The surface this binder covers is a stretch of β-sheet, largely nonpolar, bordered by loops rich in charged and aromatic side chains. It belongs to an inositol-phosphate phosphatase from a Betaproteobacteria bacterium, and the binder is a helical miniprotein of 64 residues.

Here is the target: MASITSRYIVAQKIARKAGELAHDFFIRRRSLAIEAKGAQNYVTQADRTVEQLIFDELRREFPSDALLGEESASSFTASEDRVWVIDPVDGTHNFLRGARYYCVSIAYVEKGRREIGVVFDPEHDELFHAR

And here is the starting binder: MKTLAEAIKEAFKLMKSLLKLFKKRAEKNGDPDKKEYERFFEQQEQSFGKILNSKPFKKLEKKQ

A model of the two together, with the target as the first chain:
């Protein structure tokens, strides 16, 4: 079973990777001929794709850990001792407007203790983290 | 020892604290679009609220 330190290091790597993907969606938003209704679908797609990346990476690294996200909350089970909480892309209105304020948020909880928090800002290349 | 649900709420508090550092950096750097990062923090609060009001999370709260 992986340690808190190992989870902490991996969470930072995943947050950066997820942020780079979100940033790619952000850059490419202008190369598409997107109507207002299509723009919302694009943001939803970015959100889901980034969330799926985080889920896939966490499942690969920590197959016994439970995952809870905005889009996949139904996969959460109340009996799990180890839970990741994910918000893949915050700031969807800023994302659509081309404003540079959006982030990836990942937290880890174990047995009633909040153990890890990570927030990555891909536009400013800043990783905020604590344990 | 806190319940799992209480620990998840504490994790959101931690992430909000980390986002305050983000805001502090933007203000220190003379961010030209203060309204944009303020909207960002409002949206973050709404997003956390969606998870906390989801059926899976509410079921977890009742169980504990």
């Amino acid at each position: 079973m992986a340690s808190i330190t190992s989870r902490y290091i991996v969470a930072q790597k995943i947050a950066r990777k997820a942020g780079e993907l979100a940033h790619d969606f952000f850059i490419r938003r202008r190369s598409l001929a997107i109507e207002a209704k299509g723009a919302q679908n694009y943001v939803t797609q970015a959100d889901r794709t980034v969330e799926q990346l985080i889920f896939d990476e966490l499942r690969r690294e920590f197959p016994s850990d439970a995952l809870l996200g905005e889009e996949s909350a139904s996969s959460f089970t109340a009996s799990e001792d180890r839970v990741w909480v994910i918000d893949p892309v915050d700031g969807t209105h800023n994302f659509l407007r081309g404003a540079r304020y959006y982030c990836v948020s990942i937290a880890y909880v174990e047995k009633g203790r909040r153990e890890i928090g990570v927030v990555f800002d891909p536009e400013h290349d800043e990783l905020f983290h604590a344990r | 020892m806190k319940t799992l649900a209480e620990a998840i709420k504490e994790a959101f508090k931690l992430m909000k604290s980390l986002l305050k550092l983000f805001k502090k950096r933007a203000e220190k750097n003379g961010d030209p679009d203060k309204k944009e990062y303020e909207r960002f923090f409002e949206q973050q609060e709404q997003s956390f609220g969606k998870i906390l009001n989801s059926k899976p999370f509410k079921k977890l709260e009742k169980k504990q």

The binder's first helix lies along the sheet, its second runs past the target's Asp90 and Tyr101, and its third reaches the target's Phe76. Every structure and binding effect here is a computed estimate that only experiments could confirm. Each trial makes one or more replacements in the baseline, the best binder so far, and is judged against it.

We begin with A7S, M15A and L18H, all in the first helix. The binder's Ala7 touches the target's Val109, Gly112 and Arg113, its Met15 lies on Ser105 and Ala107, and its Leu18 nestles among Gly117, Val118, Val119, Phe128 and His129. Together, the replacements are predicted to be harmful. Ser7 keeps only Val109, Ala15 reaches only Gly117, and His18 holds only Phe128. Smaller or more polar side chains probably cover the sheet less well, though we cannot single one out.

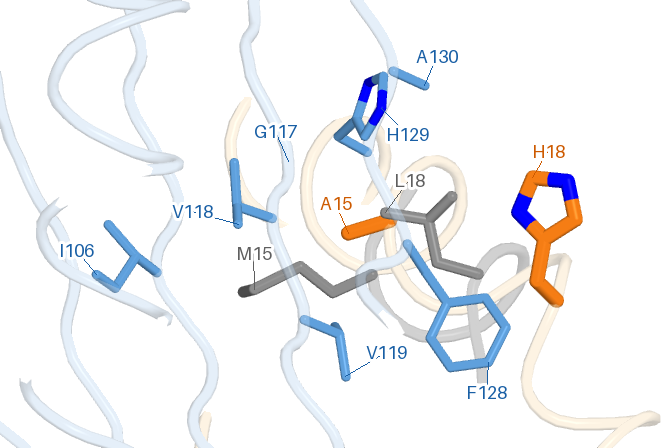
L18H and M15A near the target's Gly117, Val119 and Phe128, with old side chains gray, new ones orange and target residues blue. Only one of the repeated predictions is pictured each time, with dashes for its possible hydrogen bonds; the text goes by what most predictions agree on, which may be fewer bonds.

Farther along that helix, F22M replaces a ring that rests on the target's Tyr101, Asp121 and Phe128. This is predicted to be helpful, and Met22 enters the baseline. The methionine keeps Asp121 and Phe128 and trades Tyr101 for Cys103. A flexible chain may settle between these neighbors more comfortably than a rigid ring.

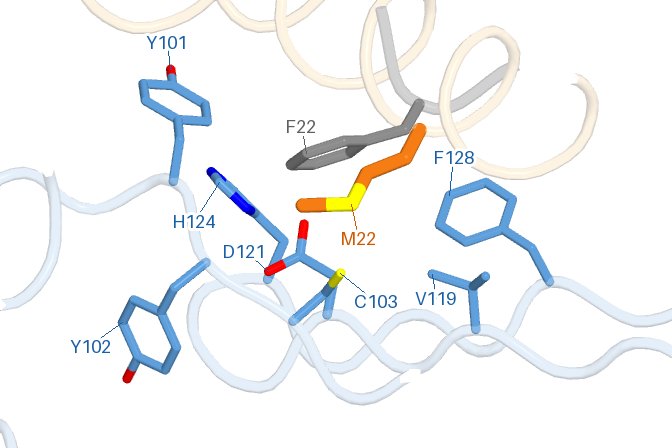
F22M with the target's Tyr101, Cys103, Asp121 and Phe128.

Next comes A11L, where the binder's alanine touches the target's Arg114. The prediction is that this is harmless, with no real gain, so alanine stays. Leu11 reaches the target's Val85, Ala107, Tyr108, Val109 and Glu115, but the binder's Ala7 and Leu14 lose contacts nearby. The added bulk may simply trade one patch of packing for another.

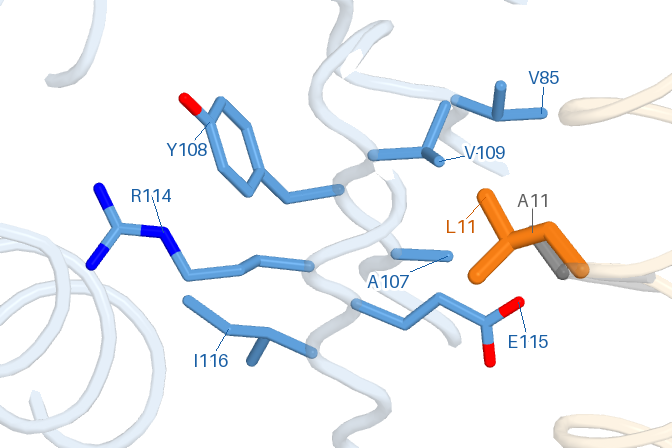
A11L with the target's Val85, Ala107, Val109 and Arg114.

Next door, E10V replaces a binder glutamate that also lies against the target's Arg114. It is predicted to be harmful, and we keep the glutamate. Val10 touches the target's Glu115 instead. An acidic side chain plausibly suits the arginine's neighborhood better, and valine, branched close to the backbone, is also a poorer helix former.

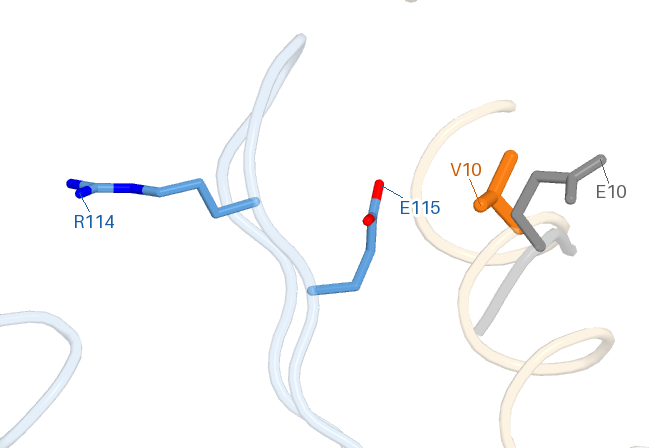
E10V with the target's Arg114 and Glu115.

In the second helix, Y37L changes a binder tyrosine that leans on the target's Tyr101. Here the replacement is predicted to be harmless, and the baseline stands. Leucine touches the same target ring, which suggests that this contact does not require an aromatic partner.

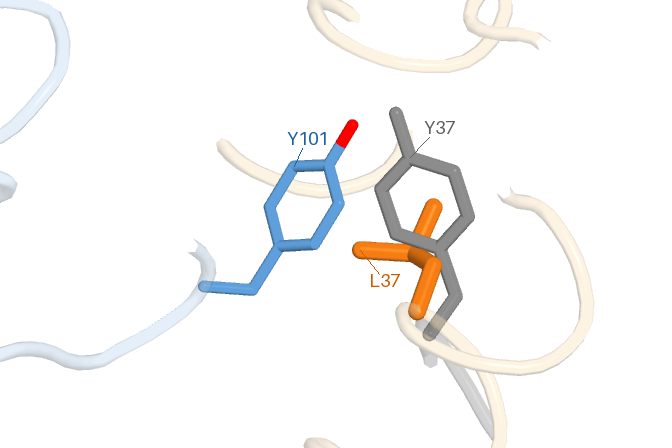
Y37L beside the target's Tyr101.

Near the start of the first helix, L4Q replaces a leucine that touches the target's Val83. Glutamine is predicted to be helpful, and we carry it forward. It hydrogen-bonds to the target's backbone at Glu80, Asp81, Lys111 and Gly112. Loops often leave backbone groups free, and an amide can both donate and accept hydrogen bonds, so it probably ties this end of the helix down in a way leucine cannot.

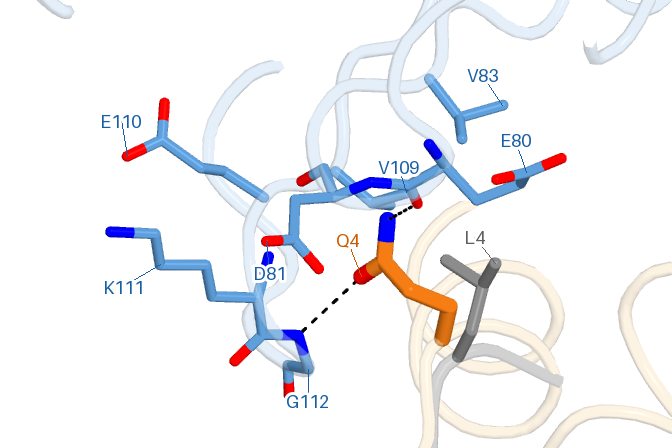
L4Q with the target's Glu80, Asp81, Val83, Lys111 and Gly112.

The next trial combines I8Y, Q43M and F57Y, one in each helix. The binder's Ile8 sits on the target's Val85 and Val109, its Gln43 touches Gly91 and hydrogen-bonds with Thr92 and His93, and its Phe57 rests on Leu68. The set is predicted to be harmful and is dropped. Tyr8 leaves Val85 for Phe76 and Ala78, Met43 touches His93 without the hydrogen bonds, and Tyr57 merely grazes Phe76 and Ala78. Lost nonpolar packing, lost polar bonds, or both could be responsible.

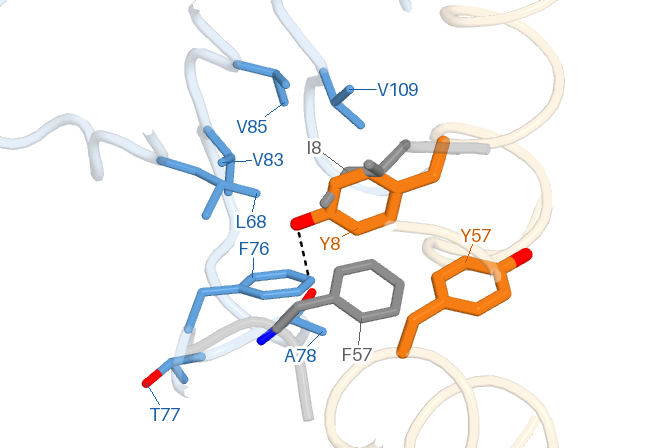
I8Y and F57Y with the target's Leu68, Phe76, Ala78, Val85 and Val109.

Now take A7G, M15L and L21E. The binder's Ala7 touches the target's Val109, Gly112 and Arg113, its Met15 covers Ser105 and Ala107, and its Leu21 meets Phe128. This combination is predicted to be helpful, and all three join the baseline. Gly7 makes only faint contact, Leu15 adds Gly117 to what methionine covered, and Glu21 still lies against Phe128. The binder's Gln4 also gains Val83 and a hydrogen bond to the backbone of Val109. The helix may seat better, but no single replacement can take the credit.

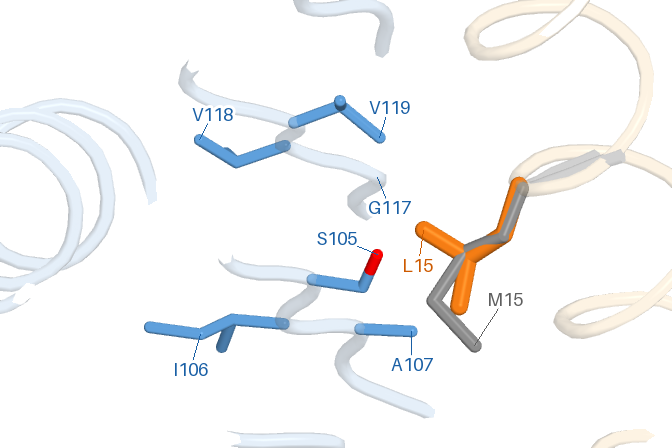
M15L with the target's Ser105, Ala107 and Gly117.

L15Y then replaces that leucine, which lies over the target's Ser105, Ala107 and Gly117. The predicted effect is harmful, so Leu15 remains. Tyr15 hydrogen-bonds to the target's Asp90 and touches Ser105 and Val119, but gives up Ala107 and Gly117. The binder's Leu19, Phe40 and Ser47 also lose contacts. The ring is probably too large for this spot, and the new hydrogen bond does not make up for the disturbance.

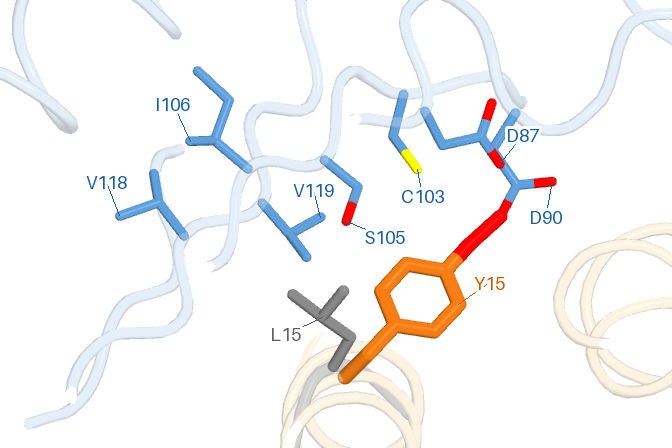
L15Y with the target's Asp87, Asp90, Ser105 and Val119.

In the second helix, K50L replaces a binder lysine that forms a salt bridge with the target's Glu70. This is predicted to be harmless, though no improvement, and lysine stays. Leu50 hardly reaches the glutamate. The bridge apparently contributes little, as often happens where water competes for both charges.

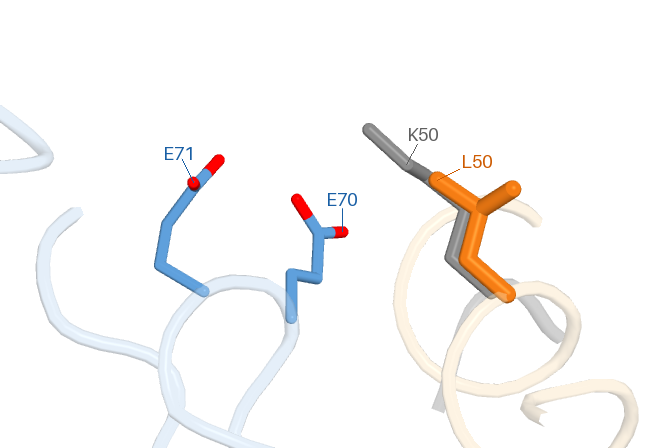
K50L with the target's Glu70 and Glu71.

With Y37H we return to the binder tyrosine resting on the target's Tyr101. Histidine is predicted to be harmless, leaving the baseline unchanged. It keeps the Tyr101 contact, as leucine did, so this position seems to accept quite different side chains.

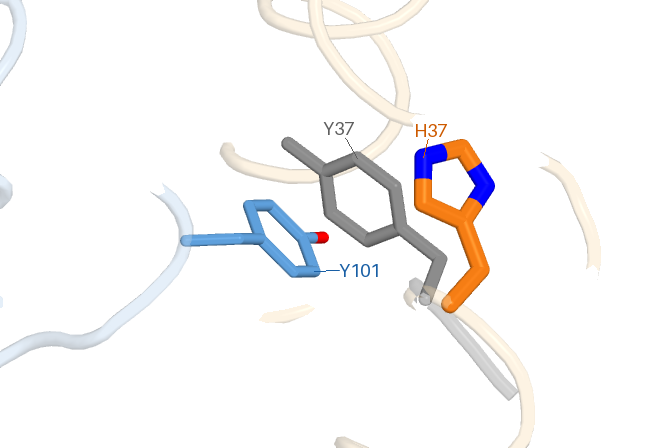
Y37H beside the target's Tyr101.

Q4L restores the binder's original leucine, replacing a glutamine that now hydrogen-bonds to the target's backbone at Glu80, Asp81, Val109, Lys111 and Gly112. The reversal is predicted to be harmful and is not kept. Leu4 touches Val83 and Val109, but its side chain cannot form hydrogen bonds, which supports the idea that the amide is what matters.

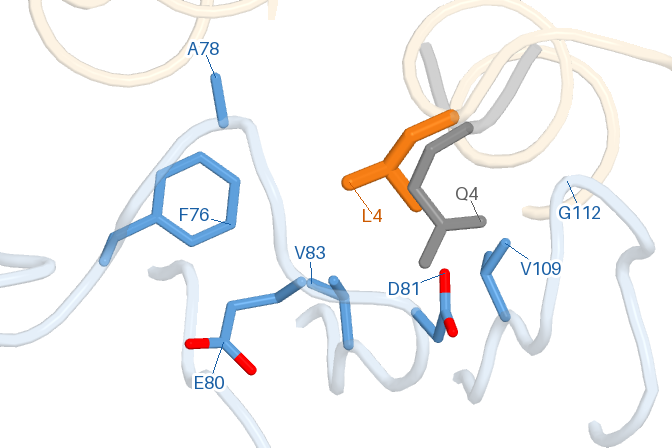
Q4L with the target's Glu80, Asp81, Val83, Val109 and Gly112.

Q4F puts an aromatic ring in place of the same glutamine, with its bonds to the target's backbone. Phenylalanine, too, is predicted to be harmful, so Gln4 stays. The ring touches the target's Glu80, Asp81, Val83 and Val109, just as glutamine does, yet makes none of the hydrogen bonds. Filling the space is apparently not enough.

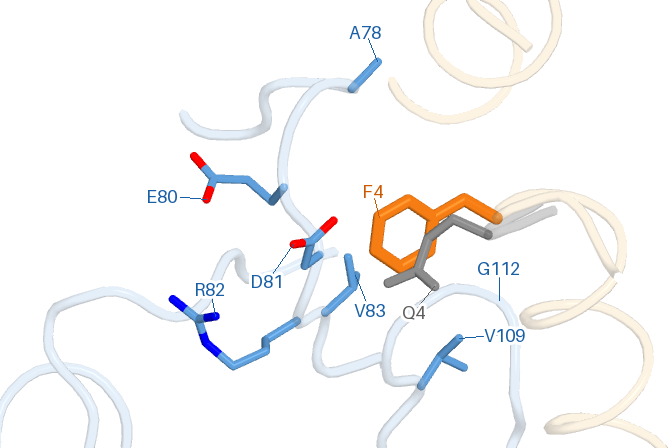
Q4F with the target's Glu80, Asp81, Val83 and Val109.

Q4L, G7A and M22F together restore three starting residues. In the baseline, the binder's Gln4 bonds to the target's backbone, its Gly7 skims Val109, Gly112 and Arg114, and its Met22 touches Cys103, Asp121 and Phe128. The trio is predicted to be harmful and is set aside. Leu4 keeps only Val83, Ala7 meets Val109 and Gly112, and Phe22 adds Tyr101 and Tyr102. Losing glutamine was unfavorable by itself and could account for this, so we learn little about the other two.

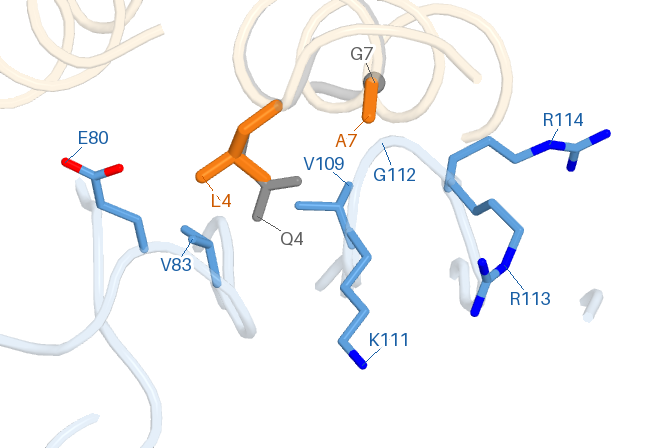
Q4L and G7A with the target's Glu80, Val83, Val109 and Gly112.

A11S changes a binder alanine that now only brushes the target's Ala107, Val109 and Arg114. Serine is predicted to be harmless, and is not adopted. It brushes the same residues, along with Val85. Since neither leucine nor serine shifts the outcome, position 11 appears tolerant.

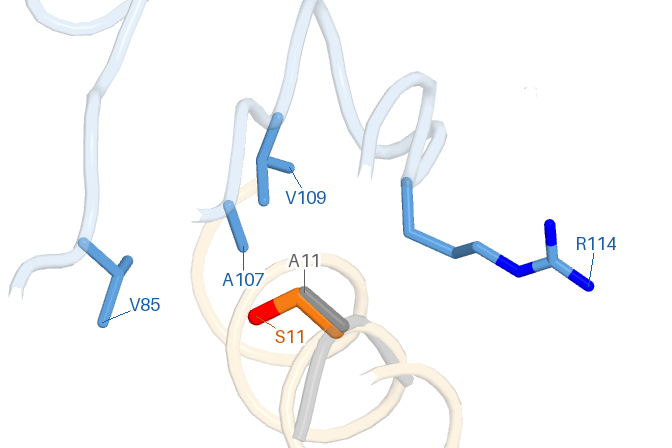
A11S with the target's Val85, Ala107, Val109 and Arg114.

At the far end of the first helix, A26K lengthens an alanine that scarcely reaches the target's Tyr101. The lysine is predicted to be harmless but brings no advantage, so the baseline holds. It lies against the target's Tyr101 and His124, hydrogen-bonds to that histidine, and forms a salt bridge with Asp121. The cost of stripping water from the charges may cancel what these contacts offer.

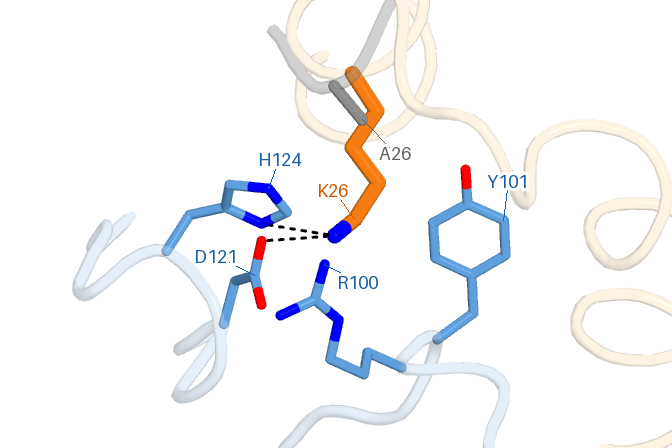
A26K with the target's Tyr101, Asp121 and His124.

A26S adds just a hydroxyl to that alanine beside the target's Tyr101. Again the prediction is a harmless replacement, and we keep alanine. Ser26 touches Tyr101, while neighboring contacts are both gained and lost. Serine is probably too short to cover much more surface.

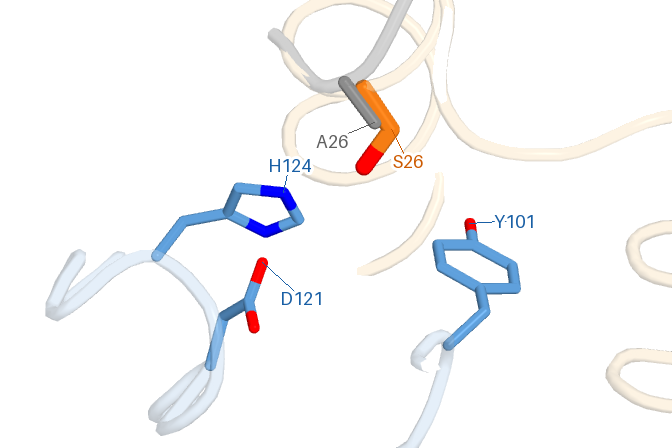
A26S with the target's Tyr101, Asp121 and His124.

A26L puts a branched, nonpolar side chain in place of the same alanine, at the fringe of the target's Tyr101. Leucine is predicted to be helpful and becomes part of the baseline. It packs against both Tyr101 and His124, and the binder's Asp31 gains a hydrogen bond to that histidine. Lysine reached the same rings, so leucine's likely advantage is that it covers them without burying a charge.

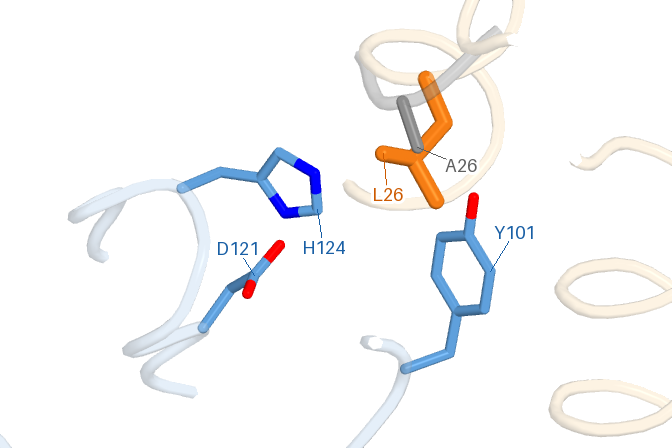
A26L with the target's Tyr101, Asp121 and His124.

That gives us the best design overall, carrying L4Q, A7G, M15L, L21E, F22M and A26L. It is predicted to be far better than the starting binder, and its interface is modelled with confidence.

Its sequence is: MKTQAEGIKEAFKLLKSLLKEMKKRLEKNGDPDKKEYERFFEQQEQSFGKILNSKPFKKLEKKQ

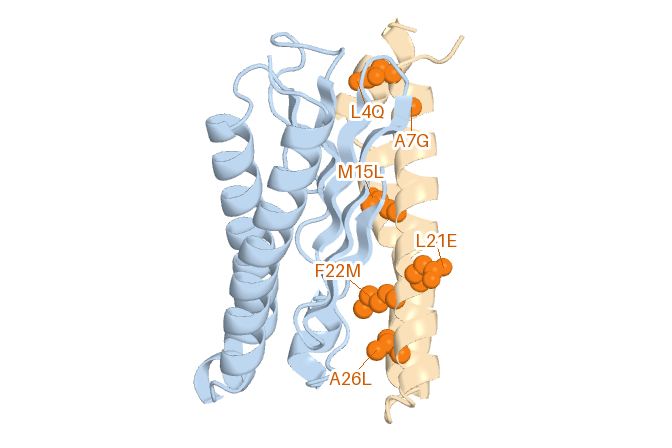
The whole final complex, with the target pale blue, the binder pale orange, and side chains that differ from the start as orange spheres.

So what does this target want? The predictions favor a first helix with a polar anchor at one end and nonpolar packing along its length. At binder position 4 they favor glutamine, bonding to the target's backbone around Glu80 and Gly112, over leucine or phenylalanine. Across the sheet, the favored design has Ile8, Leu15 and Leu18 covering the target's Val85, Ala107 and Val119, although their individual contributions are not separated. Farther along, the predictions favor flexible methionine at 22, against the target's Phe128, and leucine at 26, against its Tyr101 and His124.

The binder's Phe40, lying over the target's Asp90, Tyr101 and Cys103, and the salt bridge from the binder's Arg25 to the target's Glu126 also line the modelled interface, but neither residue is varied. Binder positions 11, 37 and 50 tolerate the alternatives tried. The predictions argue against valine in place of the binder's Glu10, a bulky tyrosine at 15, and any assumption that an extra salt bridge or more contact must pay. They favor side chains that fit the space, nonpolar where the target offers a nonpolar face and hydrogen-bonding where it offers free backbone.